The target is an exonuclease domain-containing protein from Cellvibrio, and the sequence used here may be a single domain of it. Its binding site combines exposed helical surfaces with neighbouring loops.

Target sequence: MIPVDYLKHIPPILDFEASSLSDCSYPISAGLIVNGQIHYWLIKPKPEWIDWSLASQAIHGMKRSYLMENGLDVQRVYEEIIQALAGFDVVYSDNPYWESRWLTQLGHFGLEVKDIQQLIPSHHKDSWKTIFELQFQKHLLVHHRADHDALALALTLQHTQNN

Starting design, a 73-residue minibinder: SDRELYRLARRFLRGEPLTPEEREELKRGLFEWLLSMGADPSVKDMLYEEDDEEVLRSFAQEYDAYYRRFIRR

This is the structural model for those sequences.
Amino acid sequence: MIPVDYLKHIPPILDFEASSLSDCSYPISAGLIVNGQIHYWLIKPKPEWIDWSLASQAIHGMKRSYLMENGLDVQRVYEEIIQALAGFDVVYSDNPYWESRWLTQLGHFGLEVKDIQQLIPSHHKDSWKTIFELQFQKHLLVHHRADHDALALALTLQHTQNN
Amino acid sequence: SDRELYRLARRFLRGEPLTPEEREELKRGLFEWLLSMGADPSVKDMLYEEDDEEVLRSFAQEYDAYYRRFIRR
Repeated sequence: MIPVDYLKHIPPILDFEASSLSDCSYPISAGLIVNGQIHYWLIKPKPEWIDWSLASQAIHGMKRSYLMENGLDVQRVYEEIIQALAGFDVVYSDNPYWESRWLTQLGHFGLEVKDIQQLIPSHHKDSWKTIFELQFQKHLLVHHRADHDALALALTLQHTQNN
Repeated sequence: SDRELYRLARRFLRGEPLTPEEREELKRGLFEWLLSMGADPSVKDMLYEEDDEEVLRSFAQEYDAYYRRFIRR
């Protein structure tokens, strides 16, 4: 169990799952770690968001119909993310190119997505990915679930900055 | 190797004819990649029992995007 204030000093960490890795992809779920809190959203695709990869589905485990039925409307996701990120103008990701593109599909946030590697101490440059994978085992996290991926990144930062 | 699989996927996506052996190599590589990404082993059924050009093209396109995003920087 992760103590409630363990990650309070970790800057905002964002991760998405998406319909595919193509240029036509859109976000289908979001995970955000900010102020030591874990946020998760399933995102109901807009009607015009028709892209879908069976390969990506095989990895993240969700059907588009499940998202249509259970996801939160994009406008509501946008409002909740912007409120959770109040006071921040930067969010971190393990792949800023894709997170920036997917974030833009939700709305205008007025913030920059930066690479999480900027926060990794130099003595962990070659080891942080191994540490990241260990977080999944240590905390029983599920790969390719956006909140768990974001949490694993936050735990990796905490570890690498204190060891 | 990732590079070998990438080259083969790119040839397929450009419409270059593949020998039956090359087509099998592409399917095997894509399946192994999906397993490494955590996909359920039943994904094999989509590649072999369907034997559909559309499915193979979709999976090759996804690997091409994955390679460009996560391997080639």

Every structure and binding outcome described here comes from computation, and none from experiment.

At the start, binder residues L34, M37, A39, V43, M46 and F59 cover a nonpolar helical patch formed by target L54, A55, A58 and I59. On the binder's fourth helix, E62 hydrogen-bonds to target S53, S56 and the L21 backbone. Binder A65, Y66 and F70 gather around target L21, while binder R69 lies against target W98. Each step changes the incumbent, meaning the best binder design so far.

Step 1. Does Y66→L impair binding to the target?

Prediction: Yes, binding is impaired. Binder Y66 rests against target L21, and with leucine there the binder has no reliable placement. A smaller, branched side chain apparently cannot stand in for the ring.

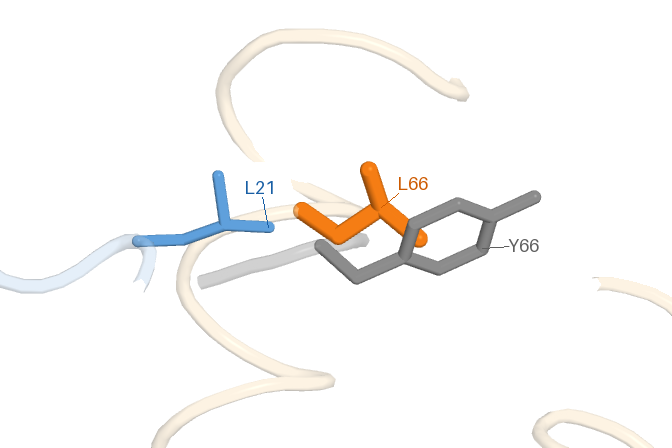
Y66→L beside target L21, with the old side chain in gray, the new one in orange and target residues in blue. Each close-up shows one of several predicted models, with close polar atoms joined by dashes; some don't hold up in repeat predictions, and the text doesn't count them.

Step 2. What is the expected affinity change for the R69→P variant?

Prediction: A decrease. Arginine lies against target W98, whereas the proline variant yields no dependable complex. Proline lacks a backbone amide hydrogen and probably distorts the fourth helix.

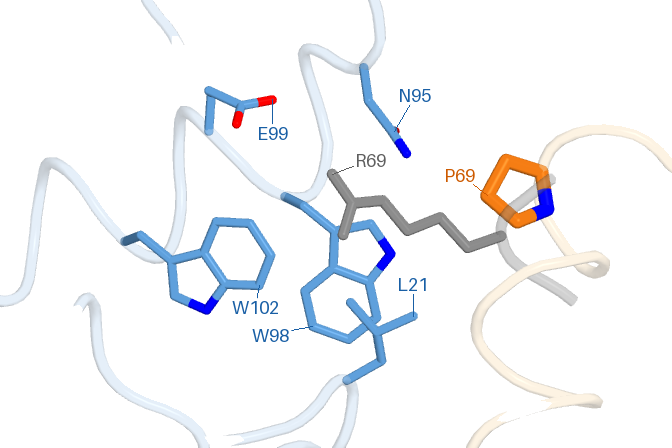
R69→P with target L21, N95, W98, E99 and W102.

Step 3. Is R69→Y likely to strengthen binding?

Prediction: Yes, likely. Tyrosine keeps the contact with target W98, adds target Y97 and makes a backbone hydrogen bond to target N95. A ring plausibly suits these aromatic neighbours better than a flexible, charged chain.

Binder F70 also reaches target N95, and binder R73 gains a hydrogen bond to the target D94 backbone and a salt bridge with target D115. Although binder V43 and Y66 lose their contacts, R69→Y is carried forward.

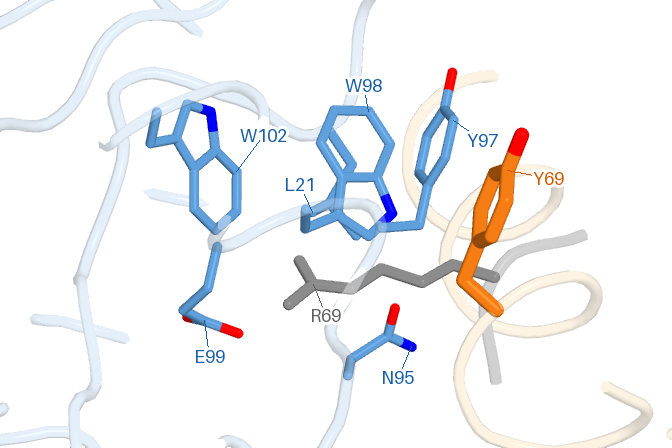
R69→Y with target L21, N95, Y97, W98, E99 and W102.

Step 4. Relative to the incumbent, would A65→E be expected to raise or lower binding?

Prediction: Lower it, most likely. Both side chains touch target L21 from the fourth helix, so the likely cost is placing a charge against a nonpolar leucine. Alanine stays.

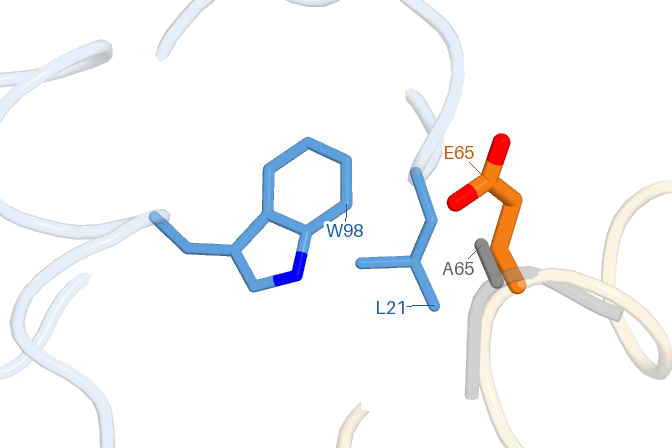
A65→E with target L21 and W98.

Step 5. Is the A39→I/M46→L/F70→L version a better binder than the incumbent?

Prediction: No, it is a far poorer one. In the incumbent, loop residue A39 touches target A58, third-helix M46 touches target L54, and F70 meets target L21, N95 and W98. The variant cannot be placed with confidence. Several parts of the interface change together, so no single change can take the blame.

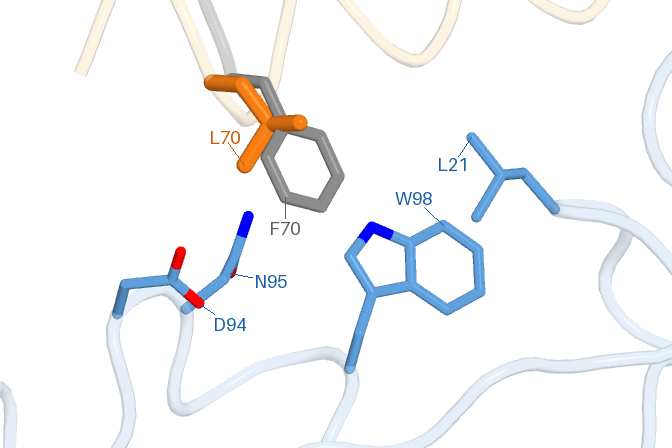
F70→L with target L21, D94, N95 and W98.

Step 6. Does F70→H impair binding?

Prediction: Yes, it does. Phenylalanine's contacts with target L21, N95 and W98 give way to an uncertain binding arrangement. Histidine is aromatic too, but may be too small and polar for this surface.

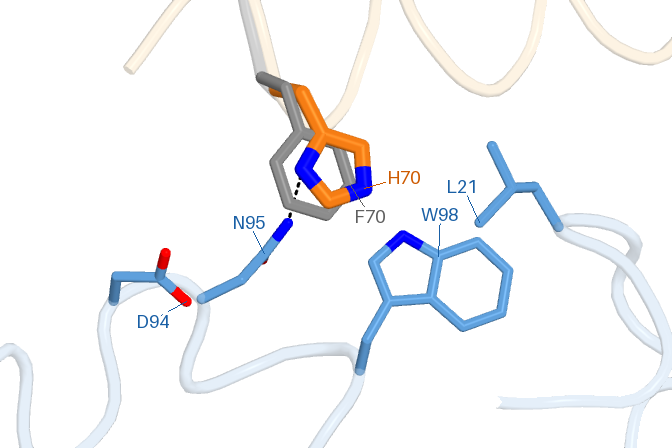
F70→H with target L21, D94, N95 and W98.

Step 7. What affinity change is expected for E32→D?

Prediction: None to speak of. Neither acidic residue makes lasting contact with the target from this second-helix position, which fits the neutral result. The incumbent keeps E32.

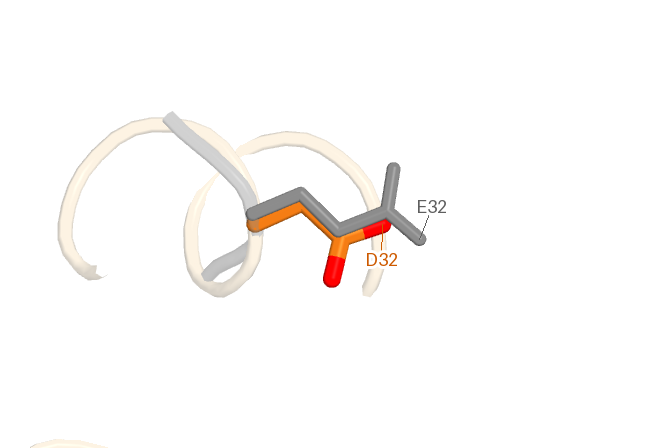
E32→D, with no target residue near enough to be drawn.

Step 8. Is G38→N likely to strengthen binding?

Prediction: Yes, probably. The glycine in this binder loop only grazes target A58, while asparagine lies against target H143 and hydrogen-bonds to it. Binder A39 also gains target I59, and binder D40 forms a backbone-to-backbone hydrogen bond with target A58, although binder L34 leaves target A55. The new polar contact seems to help seat the whole loop, and N38 joins the incumbent.

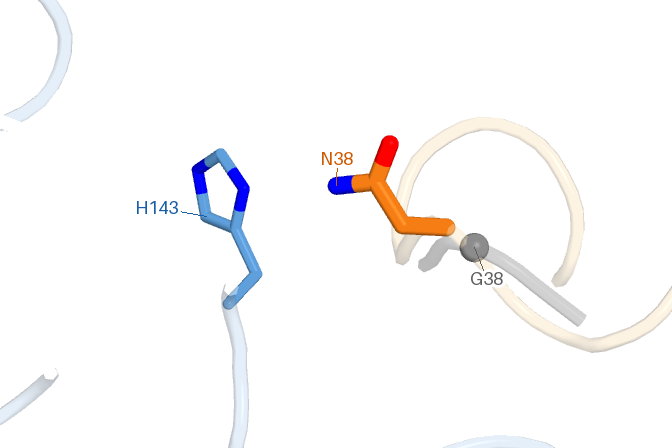
G38→N with target H143.

Step 9. Compared with the incumbent, would A39→G/R73→I raise or lower binding?

Prediction: Neither; binding likely stays about the same. Glycine retains only a faint touch on target A58 and I59. Isoleucine at the binder's end gives up arginine's bonds to target D94 and D115, but also removes a positive charge near target K129.

Elsewhere, binder S58 gains a hydrogen bond to the target L54 backbone, and binder E62 settles against target S56 while losing its bond to the target L21 backbone. Gains and losses may cancel, and neither change is kept.

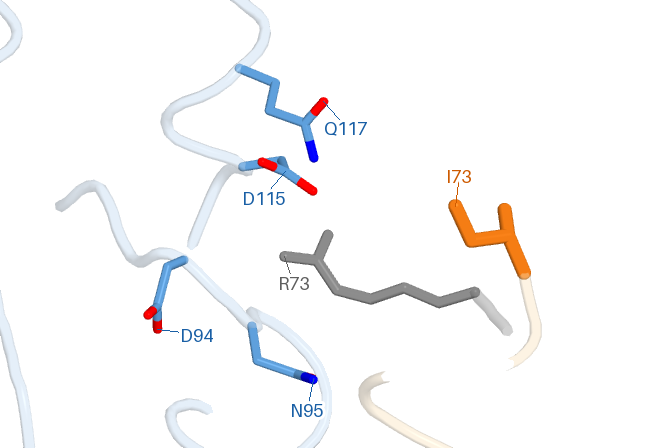
R73→I with target D94, N95, D115 and Q117.

Step 10. Does A39→R make a better binder than the incumbent?

Prediction: No, a much poorer one. Alanine's methyl group fits against target A58 and I59, and with arginine no convincing complex emerges. A long, charged side chain probably has too little room where the loop meets the target helix.

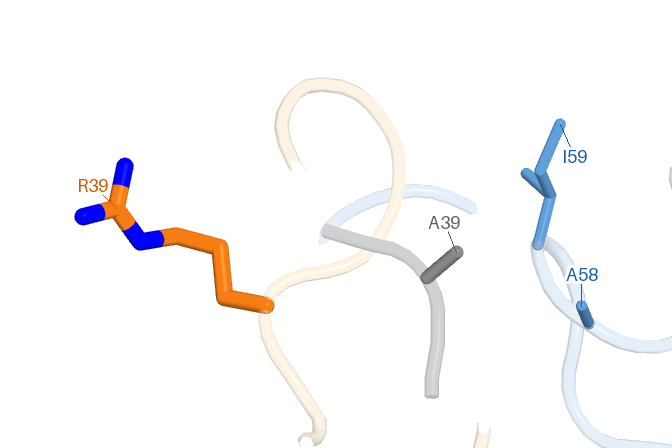
A39→R laid onto the earlier design's pose, with target A58 and I59.

Step 11. Does F70→Y impair binding?

Prediction: No, it improves binding. Tyrosine touches the same target residues as phenylalanine, L21, N95 and W98, so the contacts do not explain the gain. Its hydroxyl may suit the partly polar surroundings. Y70 is carried forward.

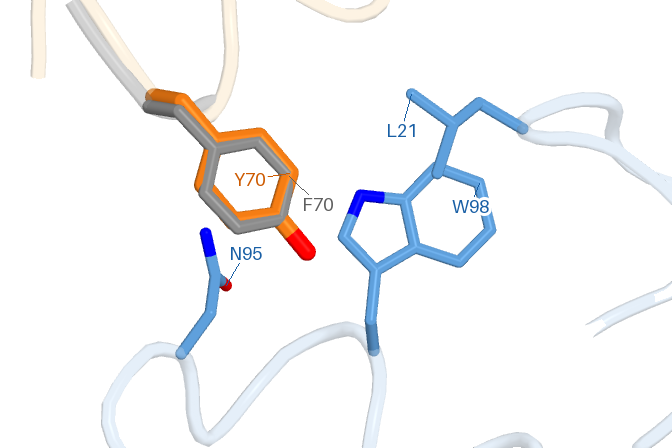
F70→Y with target L21, N95 and W98.

Step 12. What is the expected affinity change for A39→S/Y70→W?

Prediction: A decrease. Serine still meets target A58 and I59, and tryptophan still meets target L21, N95 and W98. A hydroxyl on a nonpolar patch or an oversized ring could be responsible, but the unchanged contacts cannot say which.

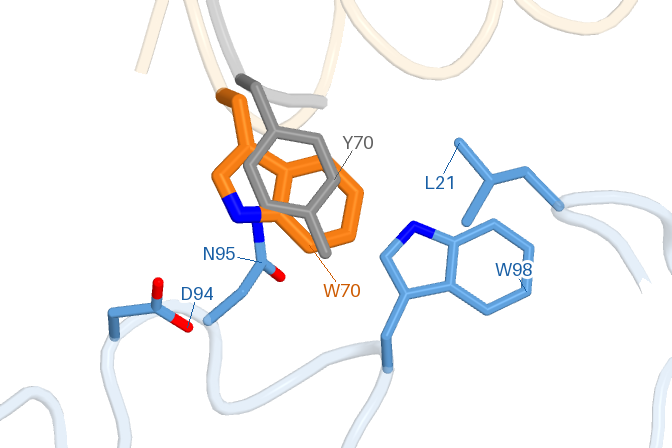
Y70→W with target L21, D94, N95 and W98.

Step 13. Is F59→Y likely to strengthen binding?

Prediction: No, it probably weakens it. Either ring on the fourth helix covers target L54 and A55. With tyrosine, binder E62 gains packing against target S56, but binder A39 loses target I59 and binder M46 loses target L54. In this setting, the hydroxyl may nudge neighbouring contacts out of place.

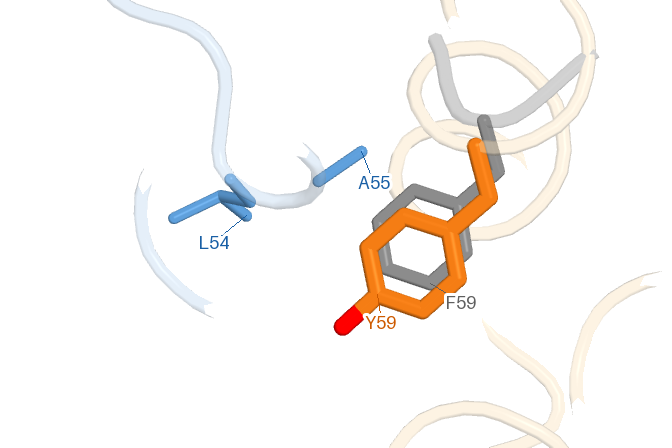
F59→Y with target L54 and A55.

Step 14. Relative to the incumbent, would S1→G/F59→Y/Y63→F raise or lower binding?

Prediction: Lower it, most likely. Binder positions 1 and 63 have no persistent target contact before or after, and position 59 stays on target L54 and A55. Binder M46 again loses target L54, while binder E62 trades its hydrogen bond to the target L21 backbone for packing against target S56. The result resembles that of F59→Y alone, and the incumbent stands.

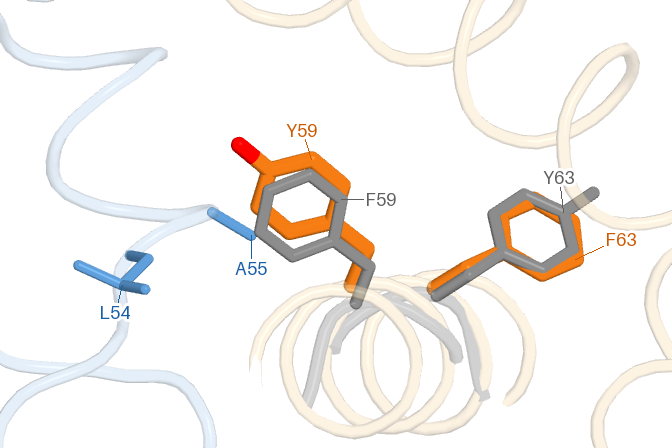
F59→Y/Y63→F with target L54 and A55.

Step 15. Is the F31→V/V55→A/R72→A version a better binder than the incumbent?

Prediction: Yes, it is the better binder. None of the three original residues steadily engages the target, and among their replacements only binder A55 brushes target L54. However, binder S58 now hydrogen-bonds to target S53 and to the backbones of target L54 and A55, while binder E62 loses its bond to the target L21 backbone.

Smaller side chains may let the fourth helix settle differently against the target. Their separate effects are unknown, and all three are carried forward.

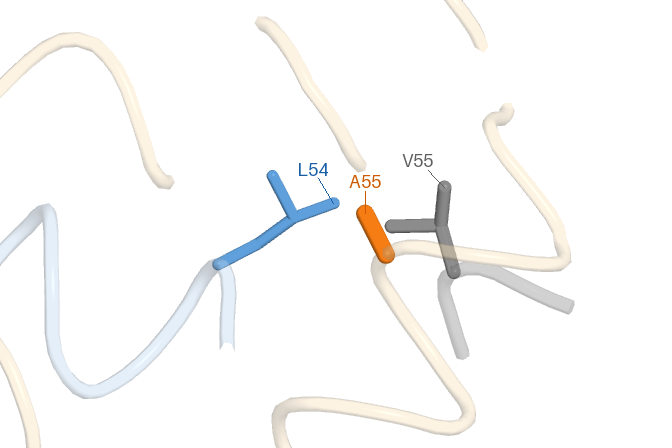
Binder V55→A with target L54.

Step 16. Does F59→Y/E62→Y impair binding?

Prediction: No, binding improves. Binder position 59 keeps target L54 and A55. At binder position 62, tyrosine gives up glutamate's hydrogen bonds to target S53 and S56, retains packing against target L21, A55 and S56, and extends to target I59. Binder D40 gains packing with target A58 and binder Y66 returns to target L21, though binder M37 leaves target I59.

Both changes enter the incumbent. The earlier result for F59→Y alone makes Y62 a tempting explanation, but the surrounding binder has since changed, so the gain belongs to the pair.

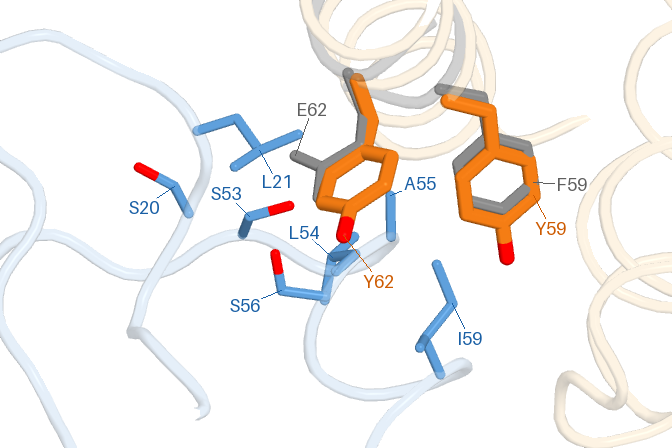
F59→Y/E62→Y with target S20, L21, S53, L54, A55, S56 and I59.

Step 17. What affinity change is expected for Y62→N?

Prediction: A decrease. Asparagine touches target A55 and hydrogen-bonds to target S56, but no longer spans target L21 and I59. Binder D40 and Y66 also lose their packing on target A58 and L21, respectively. Broad coverage by a ring appears to be worth more here than a hydrogen bond, and Y62 stays.

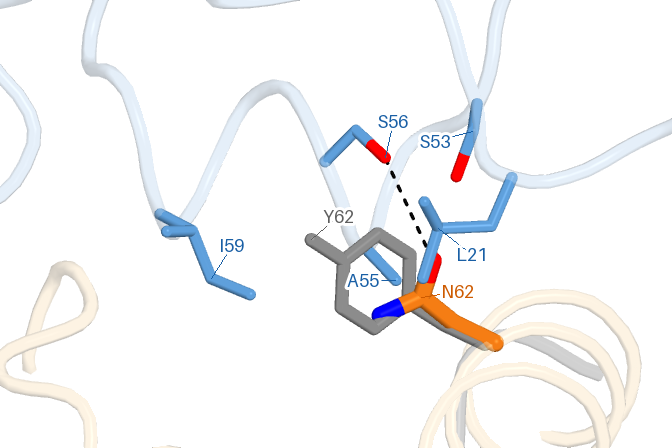
Y62→N with target L21, S53, A55, S56 and I59.

Step 18. Is A39→G likely to strengthen binding?

Prediction: No, it probably weakens it. Without the methyl group, packing against target A58 and I59 fades to a glancing contact, and binder R73 loses its hydrogen bond to the target D94 backbone. The neutral result with glycine in step 9 may reflect the accompanying R73→I or the different incumbent.

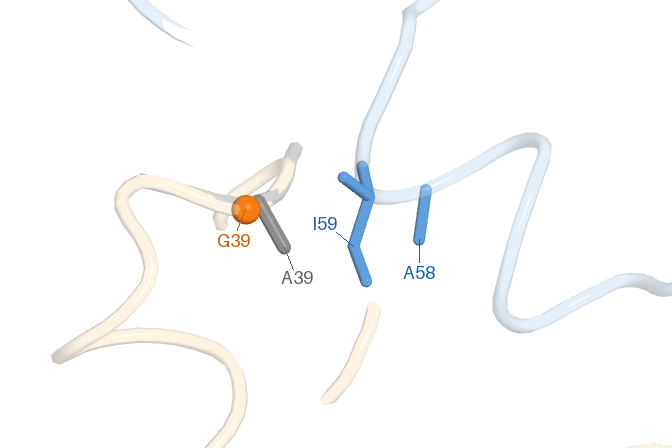
A39→G with target A58 and I59.

The best design overall is the one from step 16, carrying F31→V/G38→N/V55→A/F59→Y/E62→Y/R69→Y/F70→Y/R72→A. It is predicted to bind far better than the starting design, and its interface is modelled with confidence.

Final sequence: SDRELYRLARRFLRGEPLTPEEREELKRGLVEWLLSMNADPSVKDMLYEEDDEEALRSYAQYYDAYYRYYIAR

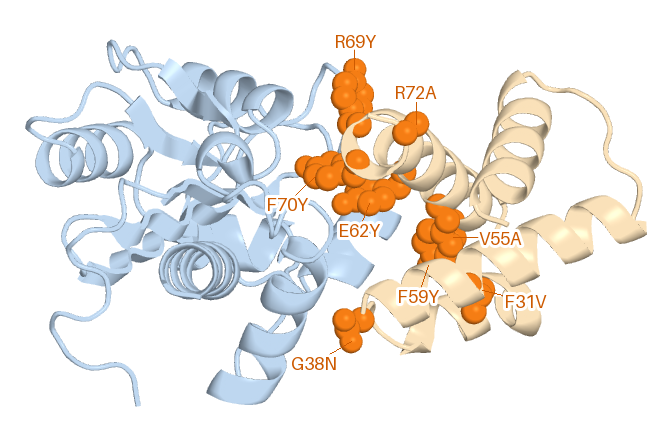
The whole final complex, with the target in pale blue, the binder in pale orange and side chains that differ from the start as orange spheres.

Against this target, the predictions favor an aromatic face on the binder's fourth helix. Binder Y62 spans target L21, A55, S56 and I59, while binder Y66 and the small, uncharged A65 flank target L21. Binder Y69 and Y70 together cover target N95, Y97 and W98. Earlier in that helix, binder S58 supplies hydrogen bonds that appear alongside smaller residues at binder positions 31, 55 and 72. A ring at binder position 59 covers target L54 and A55, with tyrosine favored only in the design that also has Y62.

They also favor a closely fitted binder loop, with polar N38 bonding to target H143, compact A39 against target A58 and I59, and the D40 backbone bonded to target A58. The changes they disfavor in the binder are arginine at 39 above all, glycine there on its own, asparagine at 62, glutamate at 65, leucine at 66, proline at 69 and histidine at 70. Isoleucine or serine at 39, leucine at 46, and leucine or tryptophan at 70 also merit caution, though they are tested only in combinations.